The target is the YcgL domain-containing protein H4J39_18090 from Gammaproteobacteria.

Target sequence: MLCTIYKSTKKAQTYLFVKHRNDFSAVPAPLMLIFGTPSLVTVMSLANKKKLALADIEKVKANLNEQGFYLQLPPPVENLLDQHKEEMKLKNNKED

Starting antibody Fv, numbered sequentially along each chain: VH: QVQLQESGPGLVKPSQTLSLTCSFSGFSLTTPGIGVGWIRQPSGKGLEWLAYILSSGTERYNPSLKSRLTISKDTSKNQVSLKITSVTAADTAVYFCARVRHMAADYWGQGTLVTVSS VL: DIQMTQSTSSLSASVGDRVTITCRASQRVDINLAWYQQKPGKAVKLLIYYAQLLHSGVPSRFSGSGSGTDYTLTISSLQQEDFATYFCQQRENTPWTFGQGTKLEIK

In silico complex, binder last:
Amino acid sequence: MLCTIYKSTKKAQTYLFVKHRNDFSAVPAPLMLIFGTPSLVTVMSLANKKKLALADIEKVKANLNEQGFYLQLPPPVENLLDQHKEEMKLKNNKED
Amino acid sequence: QVQLQESGPGLVKPSQTLSLTCSFSGFSLTTPGIGVGWIRQPSGKGLEWLAYILSSGTERYNPSLKSRLTISKDTSKNQVSLKITSVTAADTAVYFCARVRHMAADYWGQGTLVTVSS
Amino acid sequence: DIQMTQSTSSLSASVGDRVTITCRASQRVDINLAWYQQKPGKAVKLLIYYAQLLHSGVPSRFSGSGSGTDYTLTISSLQQEDFATYFCQQRENTPWTFGQGTKLEIK
């Protein structure tokens, strides 16, 4: 499964995942106004990925399949963000 | 105009299978992201989500009832059906069907009362 | 399962009042939150989807806010037709679960 990731120009740390580049037809128009002008971040394949920087890749796949997009909001507290960063460091550096 | 209407037996005996049909108009189950779901409400109680089926064919069930539930669609007839096996008095409720769009039930039927009684 | 709690089961108010109804999720649901209105003998109506988006045909006096786990439905100037029961619902995970409902009654 391919997806295209956009960053919000209005809201910090807010990302929008869609199936096809430049295709926002699955996103409600009012939500696109809140999100603002999308800024392309990357195109990636989710087919072989077991885990990303966030541990919810299966949620991303399900949302893309069921509603045609996935909206990632910033973490609600700094502590949760710090925990995520620590988990990624441990995952990448720990072992061996 | 989006409209949904439930039809069902009204009265069902314990241990039997309850069959419900949702007939709808004003949309088709061919549009991506569109679905139909079933919700029930026992008298004086809260709403309980039972199942939904999307245009893609994806089916989702309430895990507490999953072994008893079957949802299916007939896209050409604009119908979605729900079967509930081995009913008891606890299955007495008003049953609603609703269109699923944008991860919400955006249009509901009026509901149909099903009573499970010996 | 994600539990949805509406701590107030019944609320009395007068026409013209600003009313706030609250809903708490047992875990993060972010934008996957909807609000519904139920009146006896009538079809349930969707009011708010994606936590804050107004459904087509819903009066602008209704608004939704909140994020993470804590959400509110606000009616800015209560009208006679707004006396009903209000439910929140999460769509983050199946099963889609509802709050217990808040009945808004005439004072």
């Amino acid at each position: 499964m391919l997806c295209t990731i956009y960053k919000s120009t209005k809201k910090a740390q807010t990302y929008l995942f869609v199936k096809h580049r430049n295709d926002f037809s699955a996103v409600p128009a009012p939500l696109m106004l809140i999100f603002g002008t999308p800024s392309l971040v990357t195109v990636m394949s989710l087919a072989n990925k077991k885990k990303l920087a966030l541990a919810d890749i299966e949620k991303v796949k399900a949302n893309l399949n069921e509603q045609g997009f996935y909206l990632q909001l910033p973490p609600p507290v700094e502590n949760l963000l710090d925990q995520h960063k620590e988990e990624m460091k441990l995952k990448n550096n720990k072992e061996d | 105009q989006v409209q949904l209407q439930e039809s069902g037996p009204g009265l069902v005996k314990p241990s039997q299978t309850l069959s419900l049909t949702c007939s709808f108009s004003g949309f088709s189950l061919t549009t991506p992201g569109i679905g139909v779901g079933w919700i029930r409400q026992p008298s004086g109680k809260g709403l309980e989500w039972l199942a939904y089926i999307l245009s893609s064919g994806t089916e989702r069930y309430n895990p507490s009832l999953k072994s008893r539930l079957t949802i299916s669609k007939d896209t050409s007839k604009n119908q979605v059906s729900l079967k509930i096996t081995s009913v008891t008095a606890a299955d007495t409720a008003v049953y609603f069907c609703a269109r699923v769009r944008h991860m919400a039930a955006d249009y509901w039927g009026q509901g149909t009362l099903v009573t499970v009684s010996s | 399962d994600i539990q949805m709690t509406q701590s107030t089961s019944s609320l009395s108010a007068s026409v013209g009042d600003r009313v706030t109804i609250t809903c708490r999720a047992s875990q993060r649901v972010d934008i996957n939150l909807a609000w519904y209105q139920q009146k006896p003998g009538k079809a349930v109506k969707l009011l708010i989807y994606y936590a804050q988006l107004l459904h087509s045909g819903v009066p602008s006096r209704f608004s939704g806010s909140g994020s993470g786990t804590d959400y509110t439905l606000t009616i800015s100037s209560l009208q006679q037709e707004d006396f009903a029961t209000y439910f929140c619902q999460q769509r983050e995970n199946t099963p889609w679960t509802f709050g217990q409902g808040t009945k808004l009654e005439i004072k």

All structures and outcomes here are computed predictions rather than experimental measurements.

## Variant 1: light-chain Y50W

Light-chain Y50W is predicted to bind far worse than the start, our initial working design. This CDR-L2 tyrosine rests against target P28 and F69 and hydrogen-bonds to Q67. With tryptophan, the complex cannot be modelled reliably, perhaps because the larger ring fits poorly and lacks the hydroxyl.

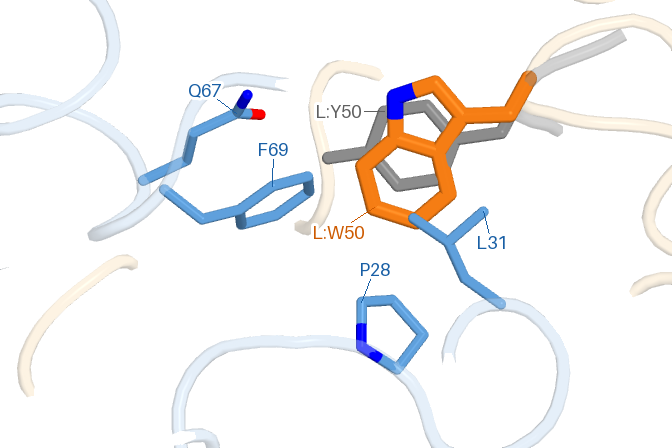
Light-chain Y50W, with the old side chain in gray, the new in orange, and target P28, L31, Q67 and F69 in blue. Throughout, dashed lines are the polar contacts of just the one model drawn; some don't hold up in repeat predictions, and the text doesn't count them.

## Variant 2: light-chain N93D

Light-chain N93D is predicted to be tolerated, but brings no gain and is not kept. In CDR-L3, asparagine hydrogen-bonds to target K59, whereas aspartate only grazes it. Charge attraction may offset the lost bond.

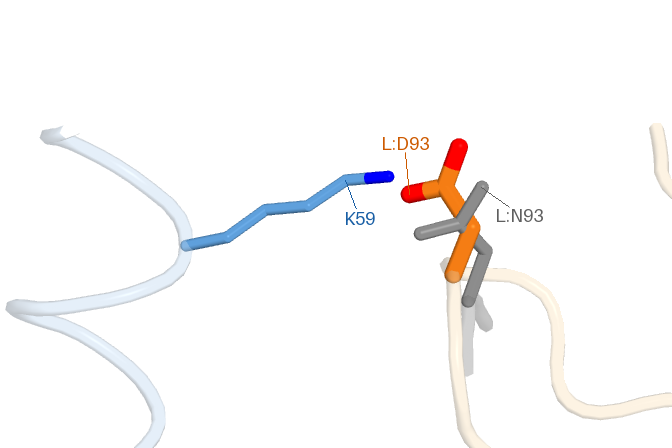
Light-chain N93D beside target K59.

## Variant 3: light-chain Q52V

Light-chain Q52V is expected to leave binding about the same, so glutamine stays. The shorter valine gives up most of the packing on target I34, while light-chain E92 gains packing on target K59. The I34 contact seems dispensable or easily compensated.

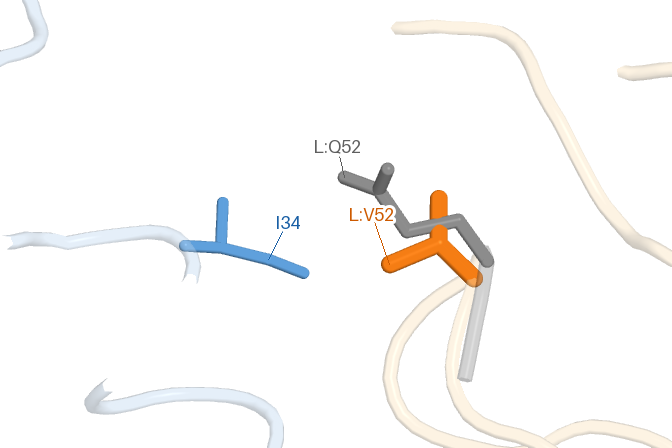
Light-chain Q52V beside target I34.

## Variant 4: light-chain R28M + Y50T

Light-chain R28M + Y50T is predicted to be severely damaging. R28, in CDR-L1, normally hydrogen-bonds to the target P74 backbone and lies against P76. Methionine cannot donate that bond, and threonine lacks the ring and reach of Y50. No reliable binding geometry emerges, and either substitution could be responsible.

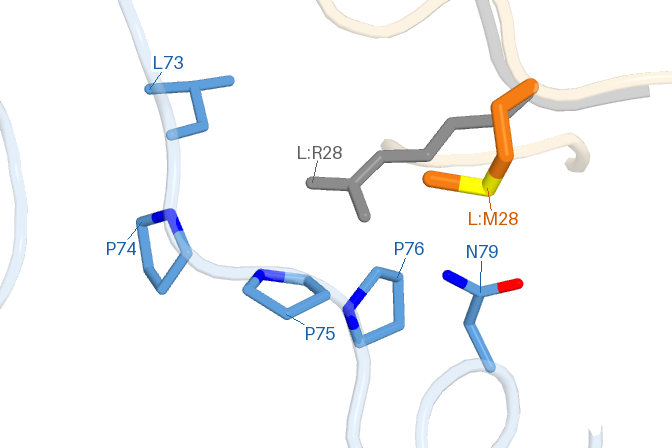
Light-chain R28M near target L73, P74, P75 and P76.

## Variant 5: heavy-chain H102F + light-chain I31L

Heavy-chain H102F + light-chain I31L is expected to be a weaker binder. In CDR-H3, phenylalanine preserves the histidine's contact with target P28. Light-chain residue 31 switches from target L71 to L73, and light-chain Y50 loses its packing on target P28. This pair alone cannot show which substitution does the harm.

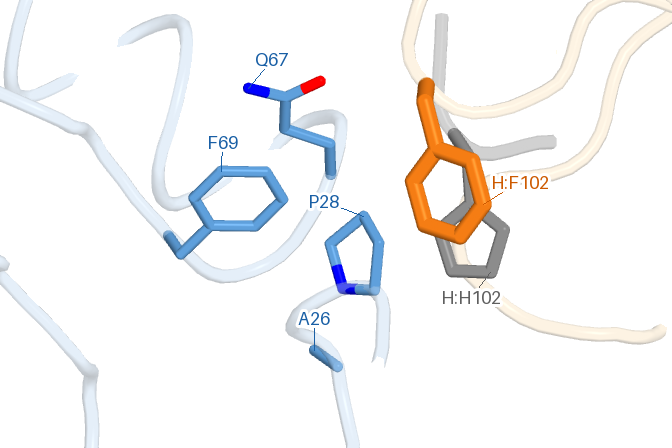
Heavy-chain H102F with target A26, P28, Q67 and F69.

## Variant 6: light-chain I31L

Light-chain I31L alone is also predicted to weaken binding. The leucine again trades target L71 for L73, which light-chain D30 stops contacting. Light-chain Y50 gains packing on target L31 and L71 but loses P28 and its hydrogen bond to Q67. Isoleucine's branching may help keep these neighbours in place, and it stays.

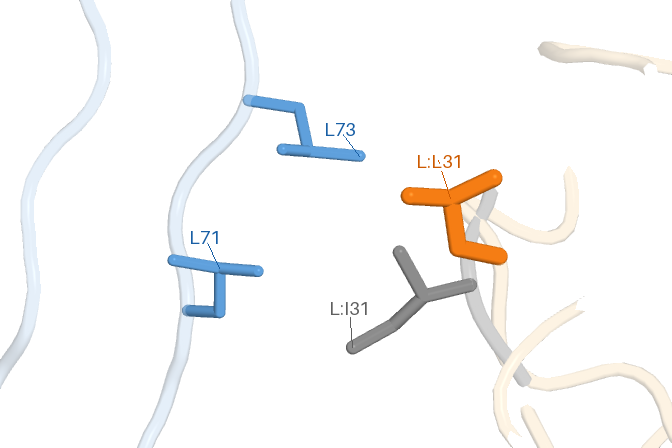
Light-chain I31L with target L71 and L73.

## Variant 7: light-chain R28W

With light-chain R28W, the Fv is predicted to bind worse. Tryptophan lies against target P75 and P76, but the bond to the P74 backbone disappears, as does the contact between light-chain D30 and target L73. Aromatic rings often pair well with proline, yet here that apparently fails to cover the losses.

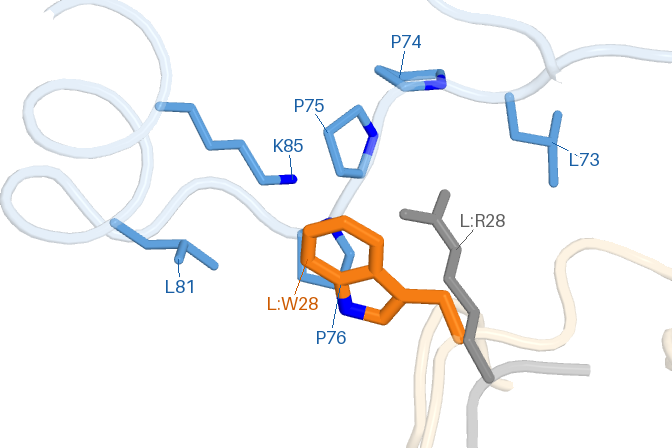
Light-chain R28W near target L73, P74, P75 and P76.

## Variant 8: light-chain Y49R

Light-chain Y49R is predicted to weaken binding sharply. This framework tyrosine sits against target P28, and with arginine there is no dependable model of the complex. A flexible, charged side chain is probably a poor replacement for a flat ring against proline.

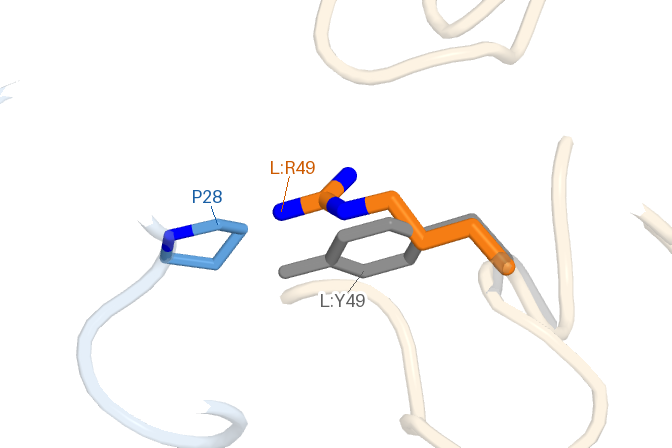
Light-chain Y49R, overlaid on the working design's pose, beside target P28.

## Variant 9: heavy-chain M103K

Heavy-chain M103K is predicted to strengthen binding and becomes part of the working design. Methionine at this CDR-H3 position contacts target Q67. Lysine retains that packing and adds a hydrogen bond to target N63, suggesting that a long chain with a polar tip better suits this polar helix face.

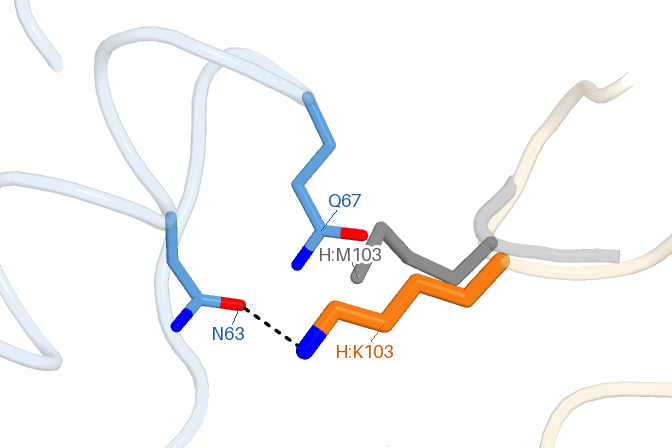
Heavy-chain M103K with target N63 and Q67.

## Variant 10: light-chain R28A + N93W

Light-chain R28A + N93W is expected to be a much weaker binder than the new working design. Neither new residue holds a stable contact, so their hydrogen bonds to target P74 and K59 go, along with the P76 packing. The Fv shifts, and light-chain I31 replaces D30 against target L73. The two substitutions' effects cannot be separated.

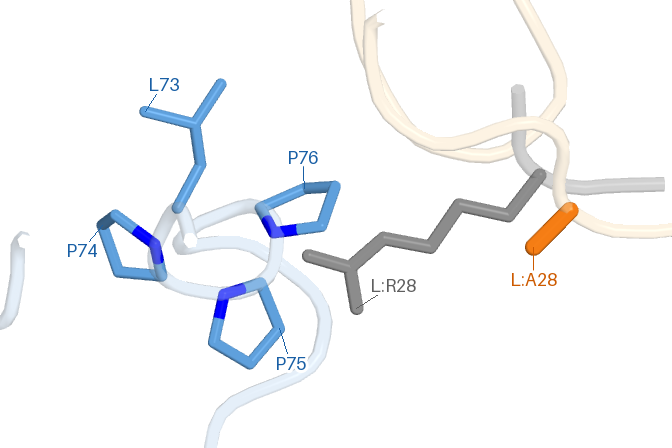
Light-chain R28A near target L73, P74, P75 and P76.

## Variant 11: heavy-chain L54N + light-chain Y49P

Heavy-chain L54N + light-chain Y49P is predicted to be highly damaging. The original leucine rests on target E66 and the tyrosine on target P28, while the variant cannot be placed with confidence. Both replacements offer less packing surface, and proline may also distort the backbone leading into CDR-L2.

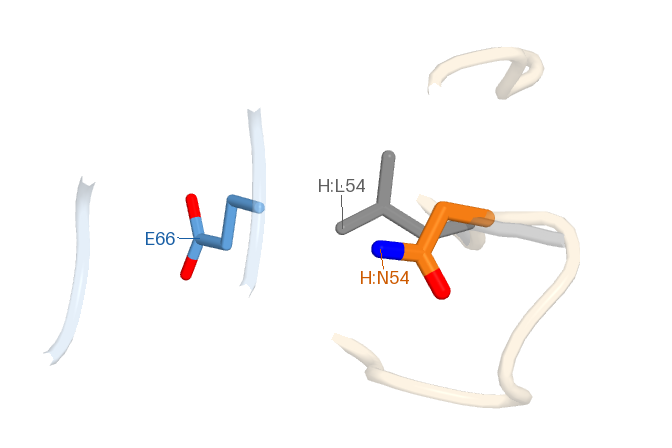
Heavy-chain L54N, overlaid on the working design's pose, beside target E66.

## Variant 12: heavy-chain G33Y + H102N

Heavy-chain G33Y + H102N is predicted to bind better, and both substitutions are carried forward. The CDR-H1 glycine hardly reaches target E66, whereas tyrosine hydrogen-bonds to target K19 and spreads across A26, N65, E66, Q67 and G68. Heavy-chain N102 gives up the histidine's packing on target P28, only brushing it and Q67. The contacts point to the tyrosine filling unused space, though neither substitution is tested alone.

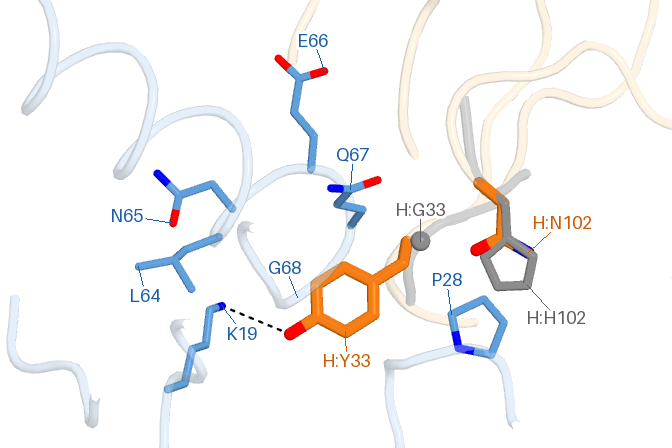
Heavy-chain G33Y + H102N with target K19, P28 and the stretch from L64 to G68.

## Variant 13: light-chain D30G

Light-chain D30G is predicted to be advantageous and joins the working design. Glycine loses most of the aspartate's contact with target L73, and light-chain R28 loses its bond to target P74, but light-chain I31 gains packing on target L31. The contacts alone do not explain the gain. Removing a charge beside a hydrophobic residue may help, as may a more flexible CDR-L1.

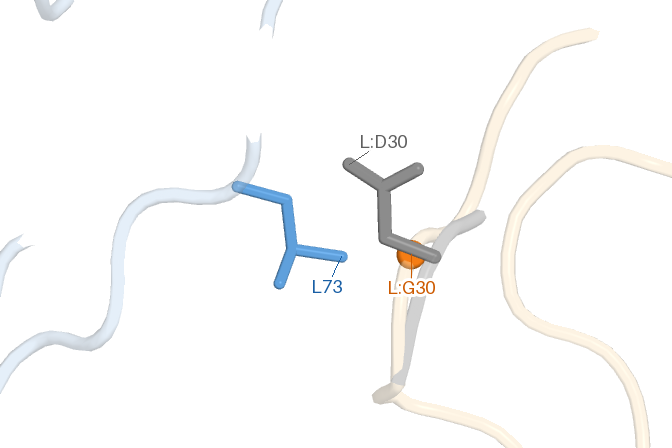
Light-chain D30G beside target L73.

## Variant 14: light-chain Y49P + N93E

Light-chain Y49P + N93E is predicted to bind far worse. Proline loses the contact with target P28, heavy-chain K103 lets go of target N63 and Q67, and light-chain Y50 loses its bond to Q67. New packing on target L73 and I34 evidently does not compensate. Light-chain residue 93 only skims target K59 both before and after, making the proline the likelier cause.

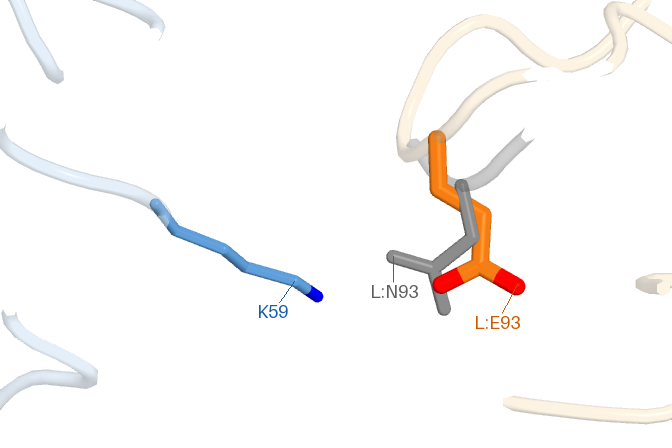
Light-chain N93E beside target K59.

## Variant 15: light-chain R91S

Light-chain R91S is predicted to be neutral and is not adopted. Neither side chain at this CDR-L3 position consistently reaches the target, which fits the result. Light-chain L53 picks up contact with target P28 without evident benefit.

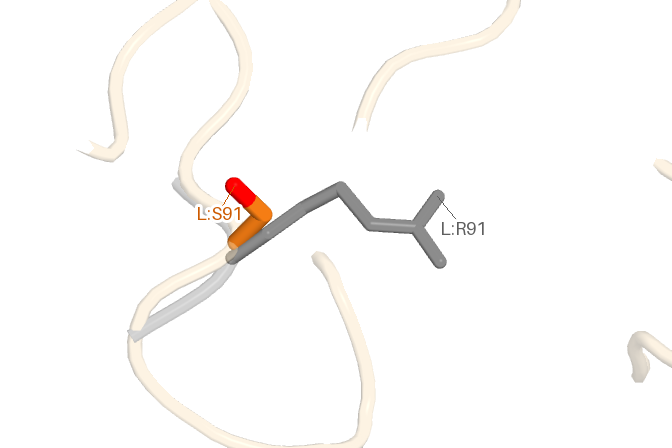
Light-chain R91S, with no target residue close enough to be drawn.

## Variant 16: light-chain N93D

On the current working design, light-chain N93D is again predicted to be tolerated without gain, and asparagine stays. Both residues make only glancing contact with target K59, so the added negative charge may be too poorly placed to matter.

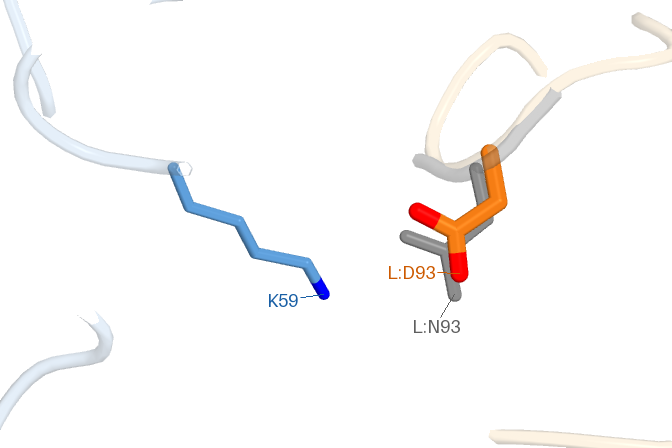
Light-chain N93D near target K59.

## Variant 17: light-chain L53I

Light-chain L53I is expected to bind about as well and is not kept. Either isomer covers target P30 and L31, suggesting that this hydrophobic patch accepts both shapes. An added contact between light-chain I31 and target L73 makes no apparent difference.

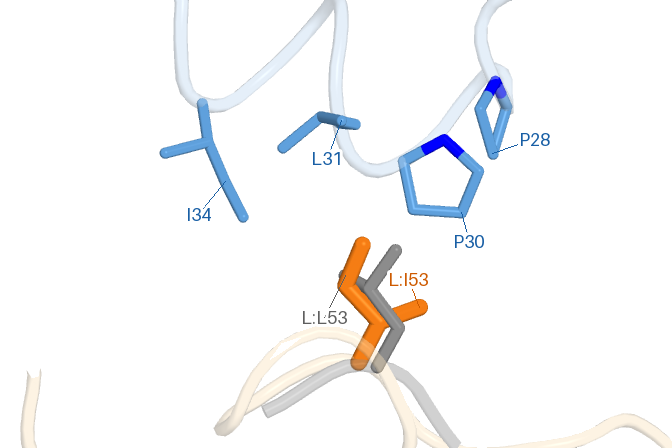
Light-chain L53I with target P28, P30, L31 and I34.

## What this target wants

The best design is variant 13, carrying heavy-chain G33Y + H102N + M103K and light-chain D30G. It is expected to be a far stronger binder than the start, and its interface is modelled with confidence.

Final sequence: VH: QVQLQESGPGLVKPSQTLSLTCSFSGFSLTTPYIGVGWIRQPSGKGLEWLAYILSSGTERYNPSLKSRLTISKDTSKNQVSLKITSVTAADTAVYFCARVRNKAADYWGQGTLVTVSS VL: DIQMTQSTSSLSASVGDRVTITCRASQRVGINLAWYQQKPGKAVKLLIYYAQLLHSGVPSRFSGSGSGTDYTLTISSLQQEDFATYFCQQRENTPWTFGQGTKLEIK

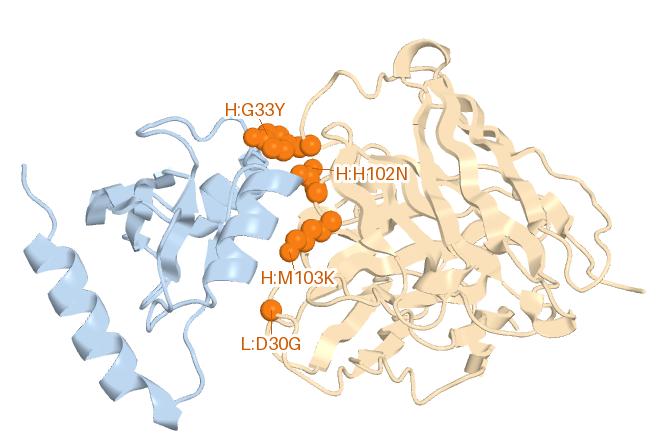
The final complex, with the target in pale blue, the binder in pale orange, and side chains that differ from the start as orange spheres.

On the heavy chain, the predictions favor side chains that combine packing with hydrogen bonding around target N63 to G68. Tyrosine at 33, tested together with N102, covers that stretch and reaches target K19, while lysine at 103 spans target N63 and Q67. Heavy-chain L54 and R60 hold target E66 through packing and a salt bridge, respectively.

On the light chain, they favor tyrosines at 49 and 50 against target P28, isoleucine at 31 against target L31 and L71, glycine over aspartate at 30, and leucine or isoleucine at 53. Light-chain R28 remains against target P76, and light-chain E92 forms a salt bridge with target K59.

The predictions argue against replacing either of those light-chain tyrosines or swapping light-chain I31 for leucine. Every variant that replaces light-chain R28 also fares worse, though only tryptophan is tested alone. Light-chain Q52V, R91S and N93D appear tolerated but offer no predicted advantage.